Interviewer: The target is a bacterial transposase: MSKVFRVTPKRVKKTNGTVLTPEMEVTVTTQQHTTDPFYNGAKEIKEAYMRLYGFDYQKACCSKNDFEFKKLD

The starting binder is a nanobody: EVQLVESGGGLVKPGGSLRLSCAASGFTVSRNVMAWFRQAPGKEREFVSKIDEKGSTNYADSVKGRFTISRDNAKNSLYLQMNSLRAEDTAVYYCARLEYSGKRLTIIWGQGTLVTVSS

Computed backbone of the complex, before any changes:
Amino acid sequence: MSKVFRVTPKRVKKTNGTVLTPEMEVTVTTQQHTTDPFYNGAKEIKEAYMRLYGFDYQKACCSKNDFEFKKLD
Amino acid sequence: EVQLVESGGGLVKPGGSLRLSCAASGFTVSRNVMAWFRQAPGKEREFVSKIDEKGSTNYADSVKGRFTISRDNAKNSLYLQMNSLRAEDTAVYYCARLEYSGKRLTIIWGQGTLVTVSS
Repeated sequence: MSKVFRVTPKRVKKTNGTVLTPEMEVTVTTQQHTTDPFYNGAKEIKEAYMRLYGFDYQKACCSKNDFEFKKLD
Repeated sequence: EVQLVESGGGLVKPGGSLRLSCAASGFTVSRNVMAWFRQAPGKEREFVSKIDEKGSTNYADSVKGRFTISRDNAKNSLYLQMNSLRAEDTAVYYCARLEYSGKRLTIIWGQGTLVTVSS
């Protein structure tokens, strides 16, 4: 059962004064079992990006399509 | 050589204030994305605040309204004014330069300064 995912940006994205680069990975633990870590509005992913990089996922207009992900468990 | 040296940490009671300073050498603060991060005991390092080349600021939700990032171009220095301090703010605070080059993010770290908020 998957709860842990590595999330990796596919490309450089510059939006609304934000910068996202492919090197800016995050690892997230979801609150429930899922095959898709972007469930529930990508809450864990948004929080991880702000905490690790100061990156505002919502201001950057990010969506699932901007990322690759891999289950780790 | 690029160097960042933090100062101003110390012991303060809850509700108190501190001002952290970061002296930069080897580059110009106002031409770079500068940030503060912190690391509490037993936790991962986390973002606190940043200021970009245009002076636009961003804050972690946990510090919004209490902390203010600023810079002084004449002194080539970065500051963090911390007000209404809480026990949860106890951490080593790091000055950082965020360098975005091509597909890479490089973070240059200072040595850190300890802030302890305790009764």

Designer: All structures and binding effects here, however plausible, are computed rather than measured.

Interviewer: Is it correct that the binder mutant Lys50Gln with Arg104Leu outperforms the parent sequence?

Designer: Incorrect; it is predicted to bind far worse. In the parent, Lys50 in CDR2 hydrogen-bonds to the backbone of target Gly54, and Arg104 in CDR3 rests against target Glu23. The mutant cannot be placed reliably on the target. Either lost positive charge could matter, and neither mutation is kept.

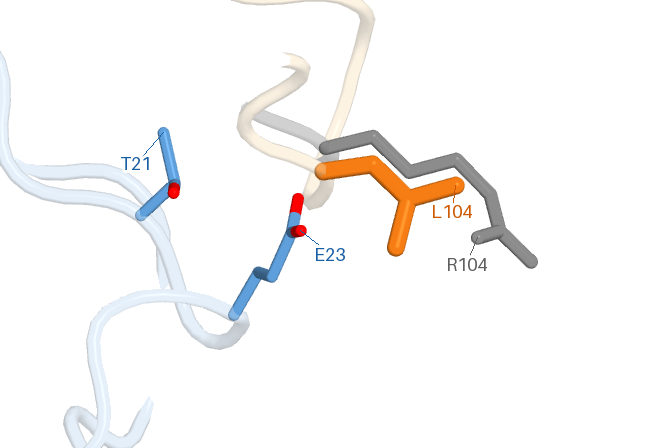
Arg104Leu is shown near target Thr21 and Glu23, with the old side chain gray, the new one orange and target residues blue. Each close-up shows one of several predicted models, with close polar atoms joined by dashes; some don't hold up in repeat predictions, and the text doesn't count them.

Interviewer: Does Arg104Lys improve affinity?

Designer: No, predicted affinity is steady. Lysine lies against target Glu23 just as arginine does, so one long, positive side chain seems to substitute for the other. The parent stays.

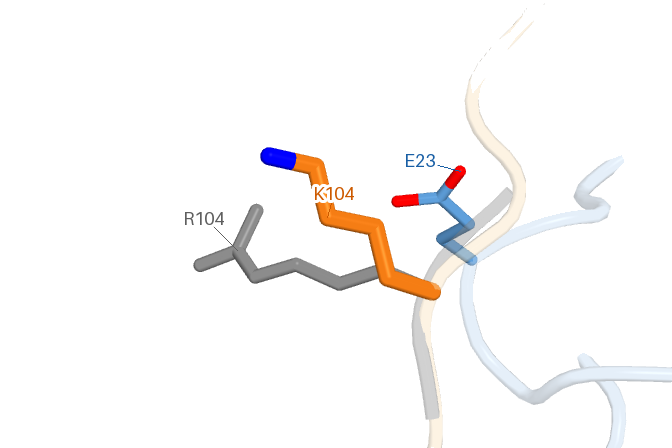
Arg104Lys is shown with target Glu23.

Interviewer: What's the effect of Asn58Thr?

Designer: Positive, by prediction. This CDR2 asparagine only grazes target Met50 and Asp56, whereas threonine settles against Met50. Its methyl group probably suits the nonpolar methionine. Thr58 joins the parent sequence.

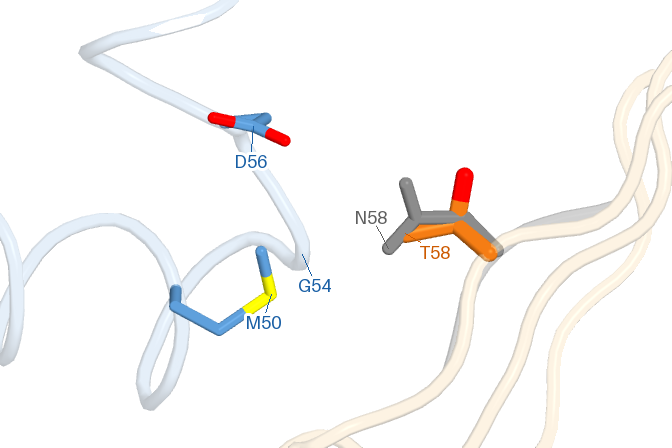
Asn58Thr is shown with target Met50, Gly54 and Asp56.

Interviewer: Is it correct that Lys103Arg with Arg104Ser beats that parent?

Designer: Correct; it is predicted to bind better, and both mutations carry forward. Binder Arg103 keeps lysine's contact with target Pro22. Ser104 gives up the packing and salt bridge that arginine makes with target Glu23 in this parent, and only brushes Thr21 and Glu23. These contacts don't explain the gain, and neither mutation can be credited alone.

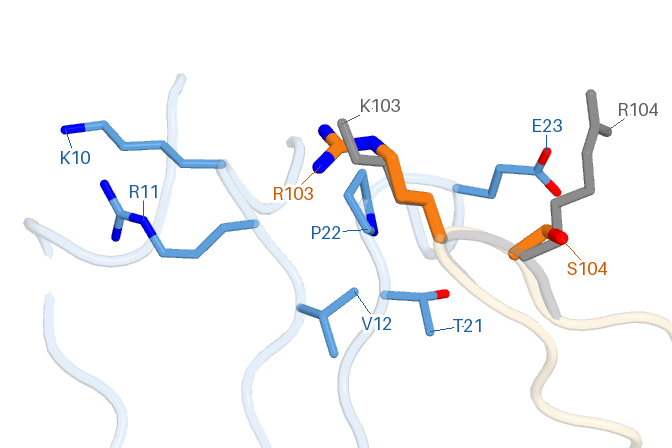
Lys103Arg and Arg104Ser are shown with target residues including Val12, Thr21, Pro22 and Glu23.

Interviewer: Can you tell me whether Asp52Asn improves affinity?

Designer: Computed affinity is about the same. The CDR2 aspartate has no lasting target contact, and asparagine scarcely reaches target Gly17, so this charge appears to matter little. Asp52 stays.

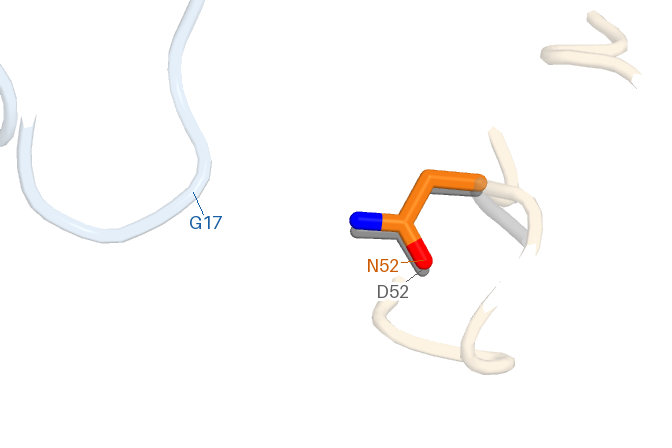
Asp52Asn is shown with target Gly17.

Interviewer: And the effect of Arg31Asp?

Designer: Neutral, as modelled. Neither residue at this CDR1 position holds a contact with the target, which is probably why even a charge reversal is tolerated. The parent is unchanged.

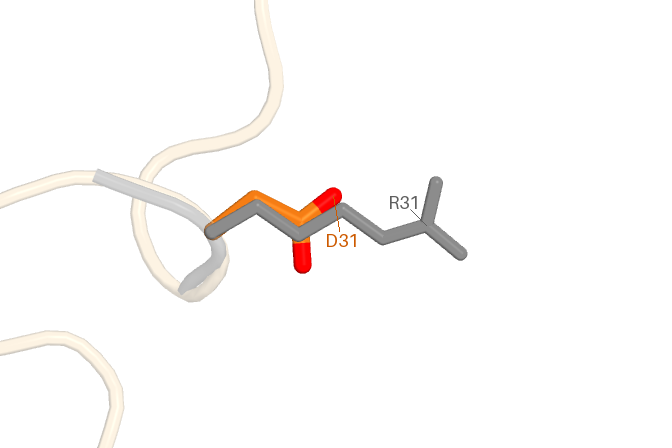
Arg31Asp is shown, with no target residue near enough to draw.

Interviewer: Does the Arg103Phe mutant outperform the parent?

Designer: No, it is predicted to underperform. Phenylalanine retains the contact with target Pro22, adds one with Val12, and gains backbone hydrogen bonds with Thr21 and Glu23. That richer interface leaves the drop unexplained. Arg103 stays.

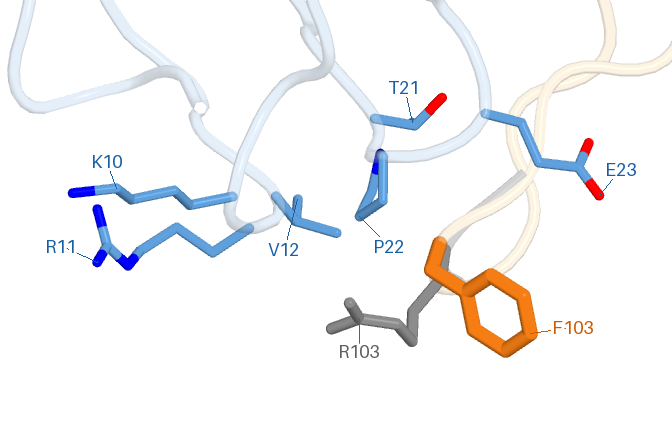
Arg103Phe is shown with target residues including Val12, Thr21, Pro22 and Glu23.

Interviewer: Does Lys50Asn with Leu105Ala improve affinity?

Designer: No, expected affinity drops sharply, and both are discarded. No dependable bound arrangement emerges. Asparagine may be too short to replace lysine's bond to target Gly54, and alanine lacks the bulk that leucine in CDR3 sets against target Met24 and Tyr53. Either could be responsible.

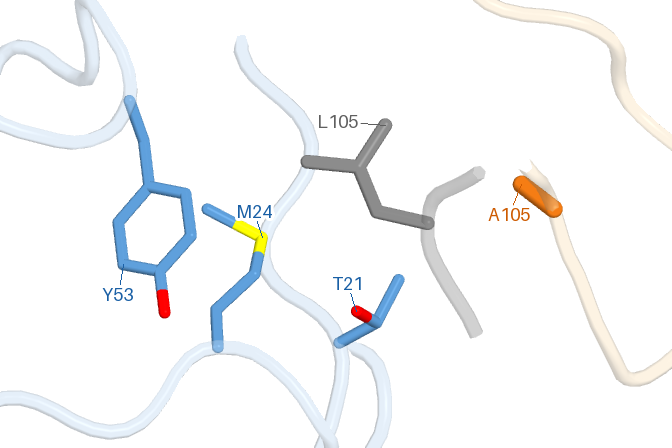
Leu105Ala is laid onto the earlier design's pose, with target Thr21, Met24 and Tyr53.

Interviewer: What does Asp52Asn with Leu98Tyr do to binding?

Designer: Neutral is the prediction, so the parent stands. Binder Asn52 again skims target Gly17. In CDR3, Leu98 hardly reaches target Tyr53, while tyrosine hydrogen-bonds to its backbone. Framework Phe37 gains contact with target Leu52, but binder Leu105 loses contact with Tyr53, so the changes may cancel.

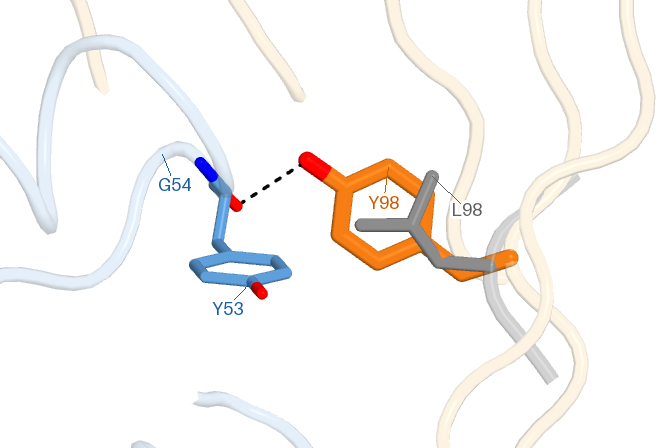
Leu98Tyr is shown with target Tyr53 and Gly54.

Interviewer: Is it correct that Gly102Tyr with Arg103Tyr outperforms the parent?

Designer: Incorrect; modelled binding is far worse, and neither is kept. Binder Gly102 lightly touches target Val12 and Thr21, and tyrosine there only grazes Val12. Binder Tyr103 still meets target Pro22. Such small contact changes don't account for the loss, though the loop may need glycine's backbone freedom.

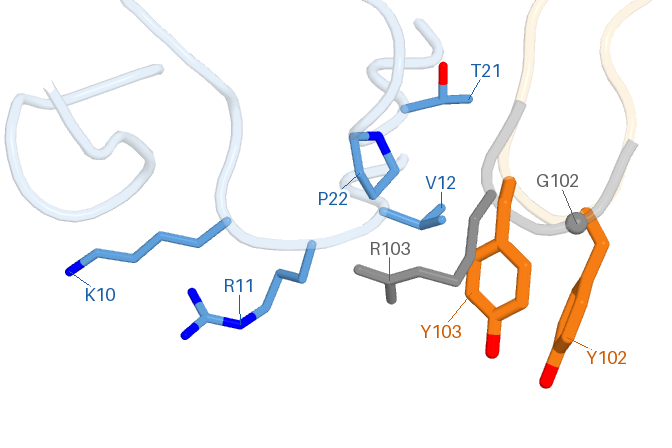
Gly102Tyr and Arg103Tyr are shown with target residues including Val12, Thr21 and Pro22.

Interviewer: Does Leu98Tyr with Glu99Ile improve affinity?

Designer: Yes, predicted affinity improves, and both enter the parent sequence. Binder Tyr98 again bonds to the backbone of target Tyr53, Phe37 gains target Leu52, and Leu105 loses target Tyr53. Neither glutamate nor isoleucine at 99 makes a stable target contact. Since Leu98Tyr brings no gain alongside Asp52Asn, Ile99 may help by shaping the loop, but no mutant isolates it.

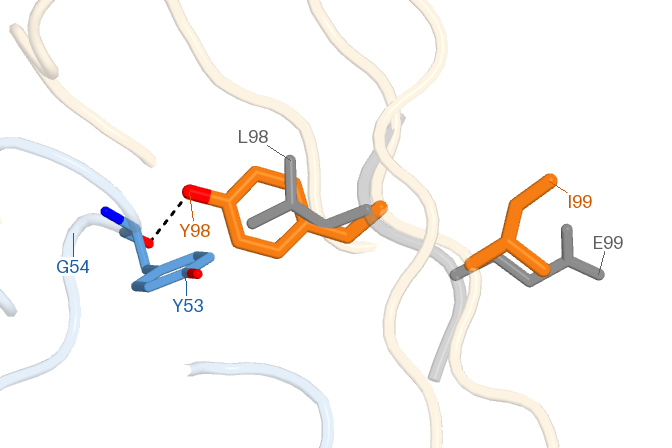
Leu98Tyr and Glu99Ile are shown with target Tyr53 and Gly54.

Interviewer: What's the effect of Thr58Asn with Arg103Lys?

Designer: Negative, as computed. Both restore starting residues. Asn58 trades threonine's packing against target Met50 for glancing contacts with Met50, Gly54 and Asp56. Lys103 stays on target Pro22 and adds a backbone bond with Glu23. Looser packing at 58 fits the earlier single mutant, though lysine may contribute. The parent stays.

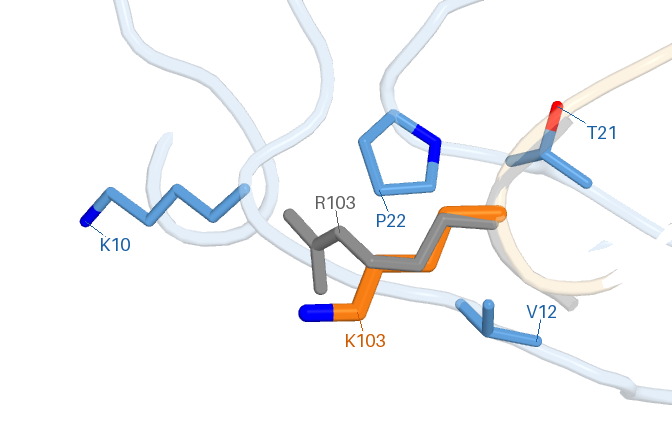
Arg103Lys is shown with target Lys10, Val12, Thr21 and Pro22.

Interviewer: Would you say Leu105His outperforms the parent?

Designer: No, it is predicted to bind far worse. Leucine sits against target Met24. Histidine contacts target Thr21, Met24 and Tyr53 and makes a backbone hydrogen bond with Glu23, while binder Arg103 gains target Val12. Despite these additions, a polar ring may be costly to bury beside methionine and tyrosine. Leu105 stays.

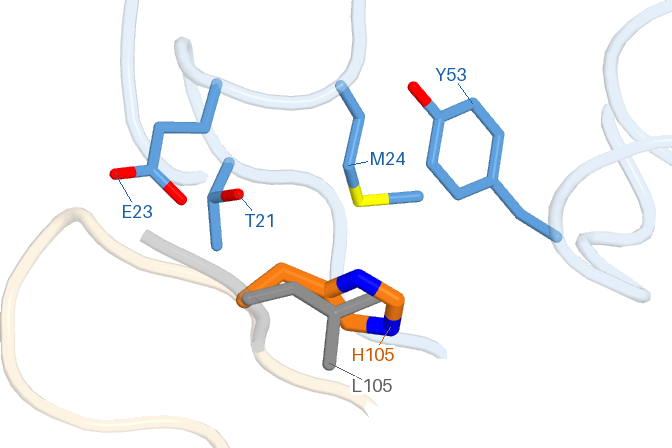
Leu105His is shown with target Thr21, Glu23, Met24 and Tyr53.

Interviewer: Does Ser56Arg with Arg103Tyr raise affinity?

Designer: No, modelled affinity holds steady, and neither is adopted. Position 56 in CDR2 swaps a faint contact with target Lys59 for one with Gly17. Tyr103 keeps target Pro22 and adds Val12 and a backbone bond with Glu23. Tyrosine's tolerance here casts suspicion on Gly102Tyr in the earlier pair, although the parent and accompanying mutation differ.

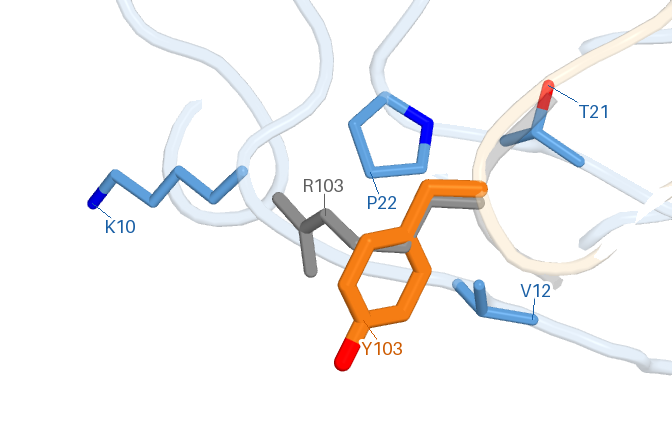
Arg103Tyr is shown with target Lys10, Val12, Thr21 and Pro22.

Interviewer: And Ser56Gly?

Designer: Neutral, by prediction. Serine's slight contact with target Lys59 disappears, as does a salt bridge between framework Glu44 and target Arg51. Neither seems essential, and the parent is retained.

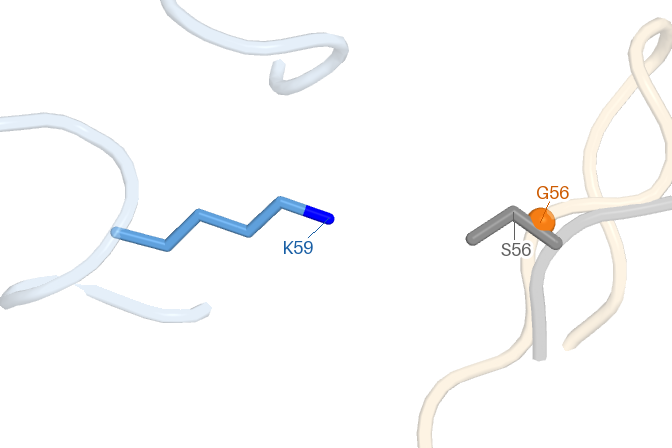
Ser56Gly is shown with target Lys59.

Interviewer: Is it correct that Ser104Glu outperforms the parent?

Designer: Incorrect; it is expected to bind worse. In this parent, serine nestles against target Glu23. Glutamate only brushes Thr21 and Glu23, although binder Leu105 gains a backbone bond to Glu23. Repulsion between the two glutamates is a plausible cause. Ser104 stays.

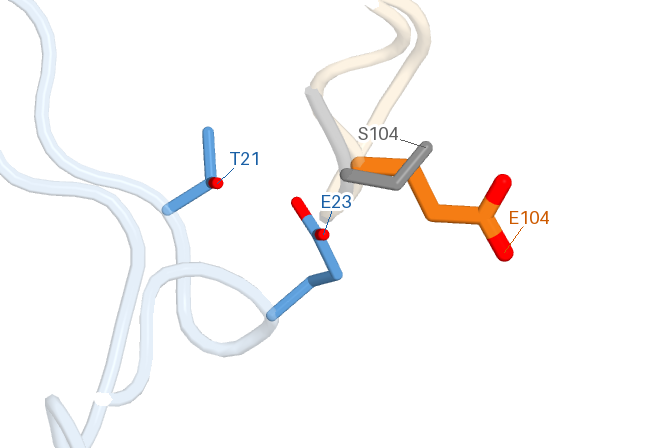
Ser104Glu is shown with target Thr21 and Glu23.

Interviewer: Does Thr58Tyr with Ser104His improve affinity?

Designer: No, predicted affinity falls steeply, so both are dropped. Tyr58 leaves target Met50 to lie against and hydrogen-bond with target Lys59. His104 replaces serine's packing with a hydrogen bond to target Glu23. The new bonds may not repay the lost packing, but the two effects can't be separated.

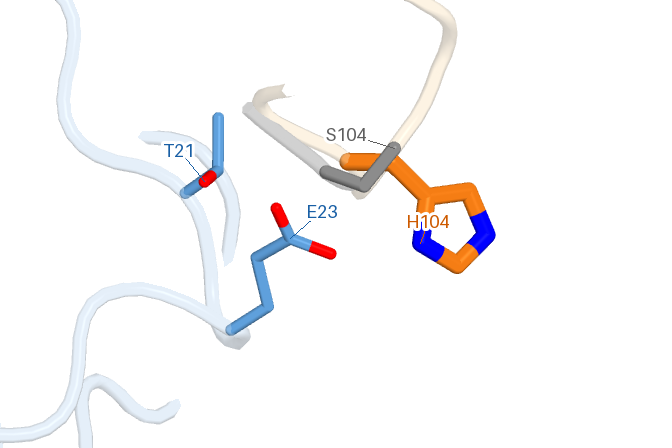
Ser104His is shown with target Thr21 and Glu23.

Interviewer: Which design is best overall?

Designer: The one carrying Asn58Thr, Leu98Tyr, Glu99Ile, Lys103Arg and Arg104Ser, numbered sequentially along the chain rather than by an antibody scheme. It is predicted to bind far better than the start, with a confidently modelled interface.

Its sequence is: EVQLVESGGGLVKPGGSLRLSCAASGFTVSRNVMAWFRQAPGKEREFVSKIDEKGSTTYADSVKGRFTISRDNAKNSLYLQMNSLRAEDTAVYYCARYIYSGRSLTIIWGQGTLVTVSS

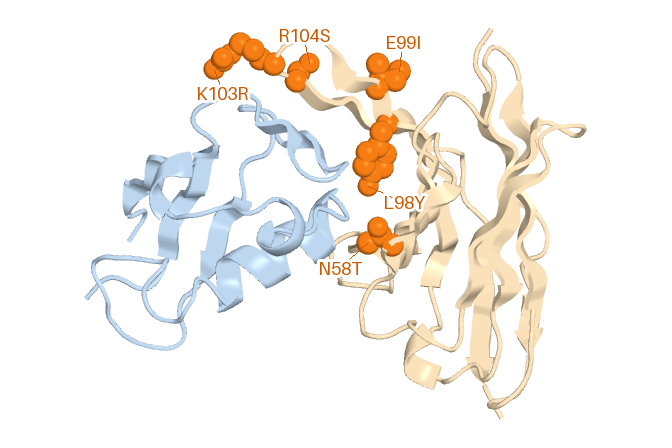
The whole final complex is shown with the target pale blue, the binder pale orange and side chains that differ from the start as orange spheres.

Interviewer: What does this target want from a binder?

Designer: The predictions favor covering two patches. Around target Met50 to Gly54, the binder's framework supplies aromatic packing from Phe37 and Phe47, while Glu44, Glu46 and the backbone of Phe47 engage target Arg51. No mutant probes those positions. Threonine is favored at binder position 58, against target Met50. Binder Lys50 and Tyr98 offer long hydrogen-bonding side chains to the target backbone, though the case for Lys50 rests on double mutants, and Tyr98 shows a gain only together with Ile99.

Along target Val19 to Met24, the predictions favor a CDR3 with Tyr100 on Val19, Arg103 on Pro22, a small, neutral Ser104 beside Glu23 and a nonpolar Leu105 on Met24. They argue against phenylalanine at 103, negative charge at 104 and a polar ring at 105, and less certainly against shortening Lys50 or Leu105 or enlarging Gly102 or Thr58. Extra contacts alone are a poor guide to better predicted binding.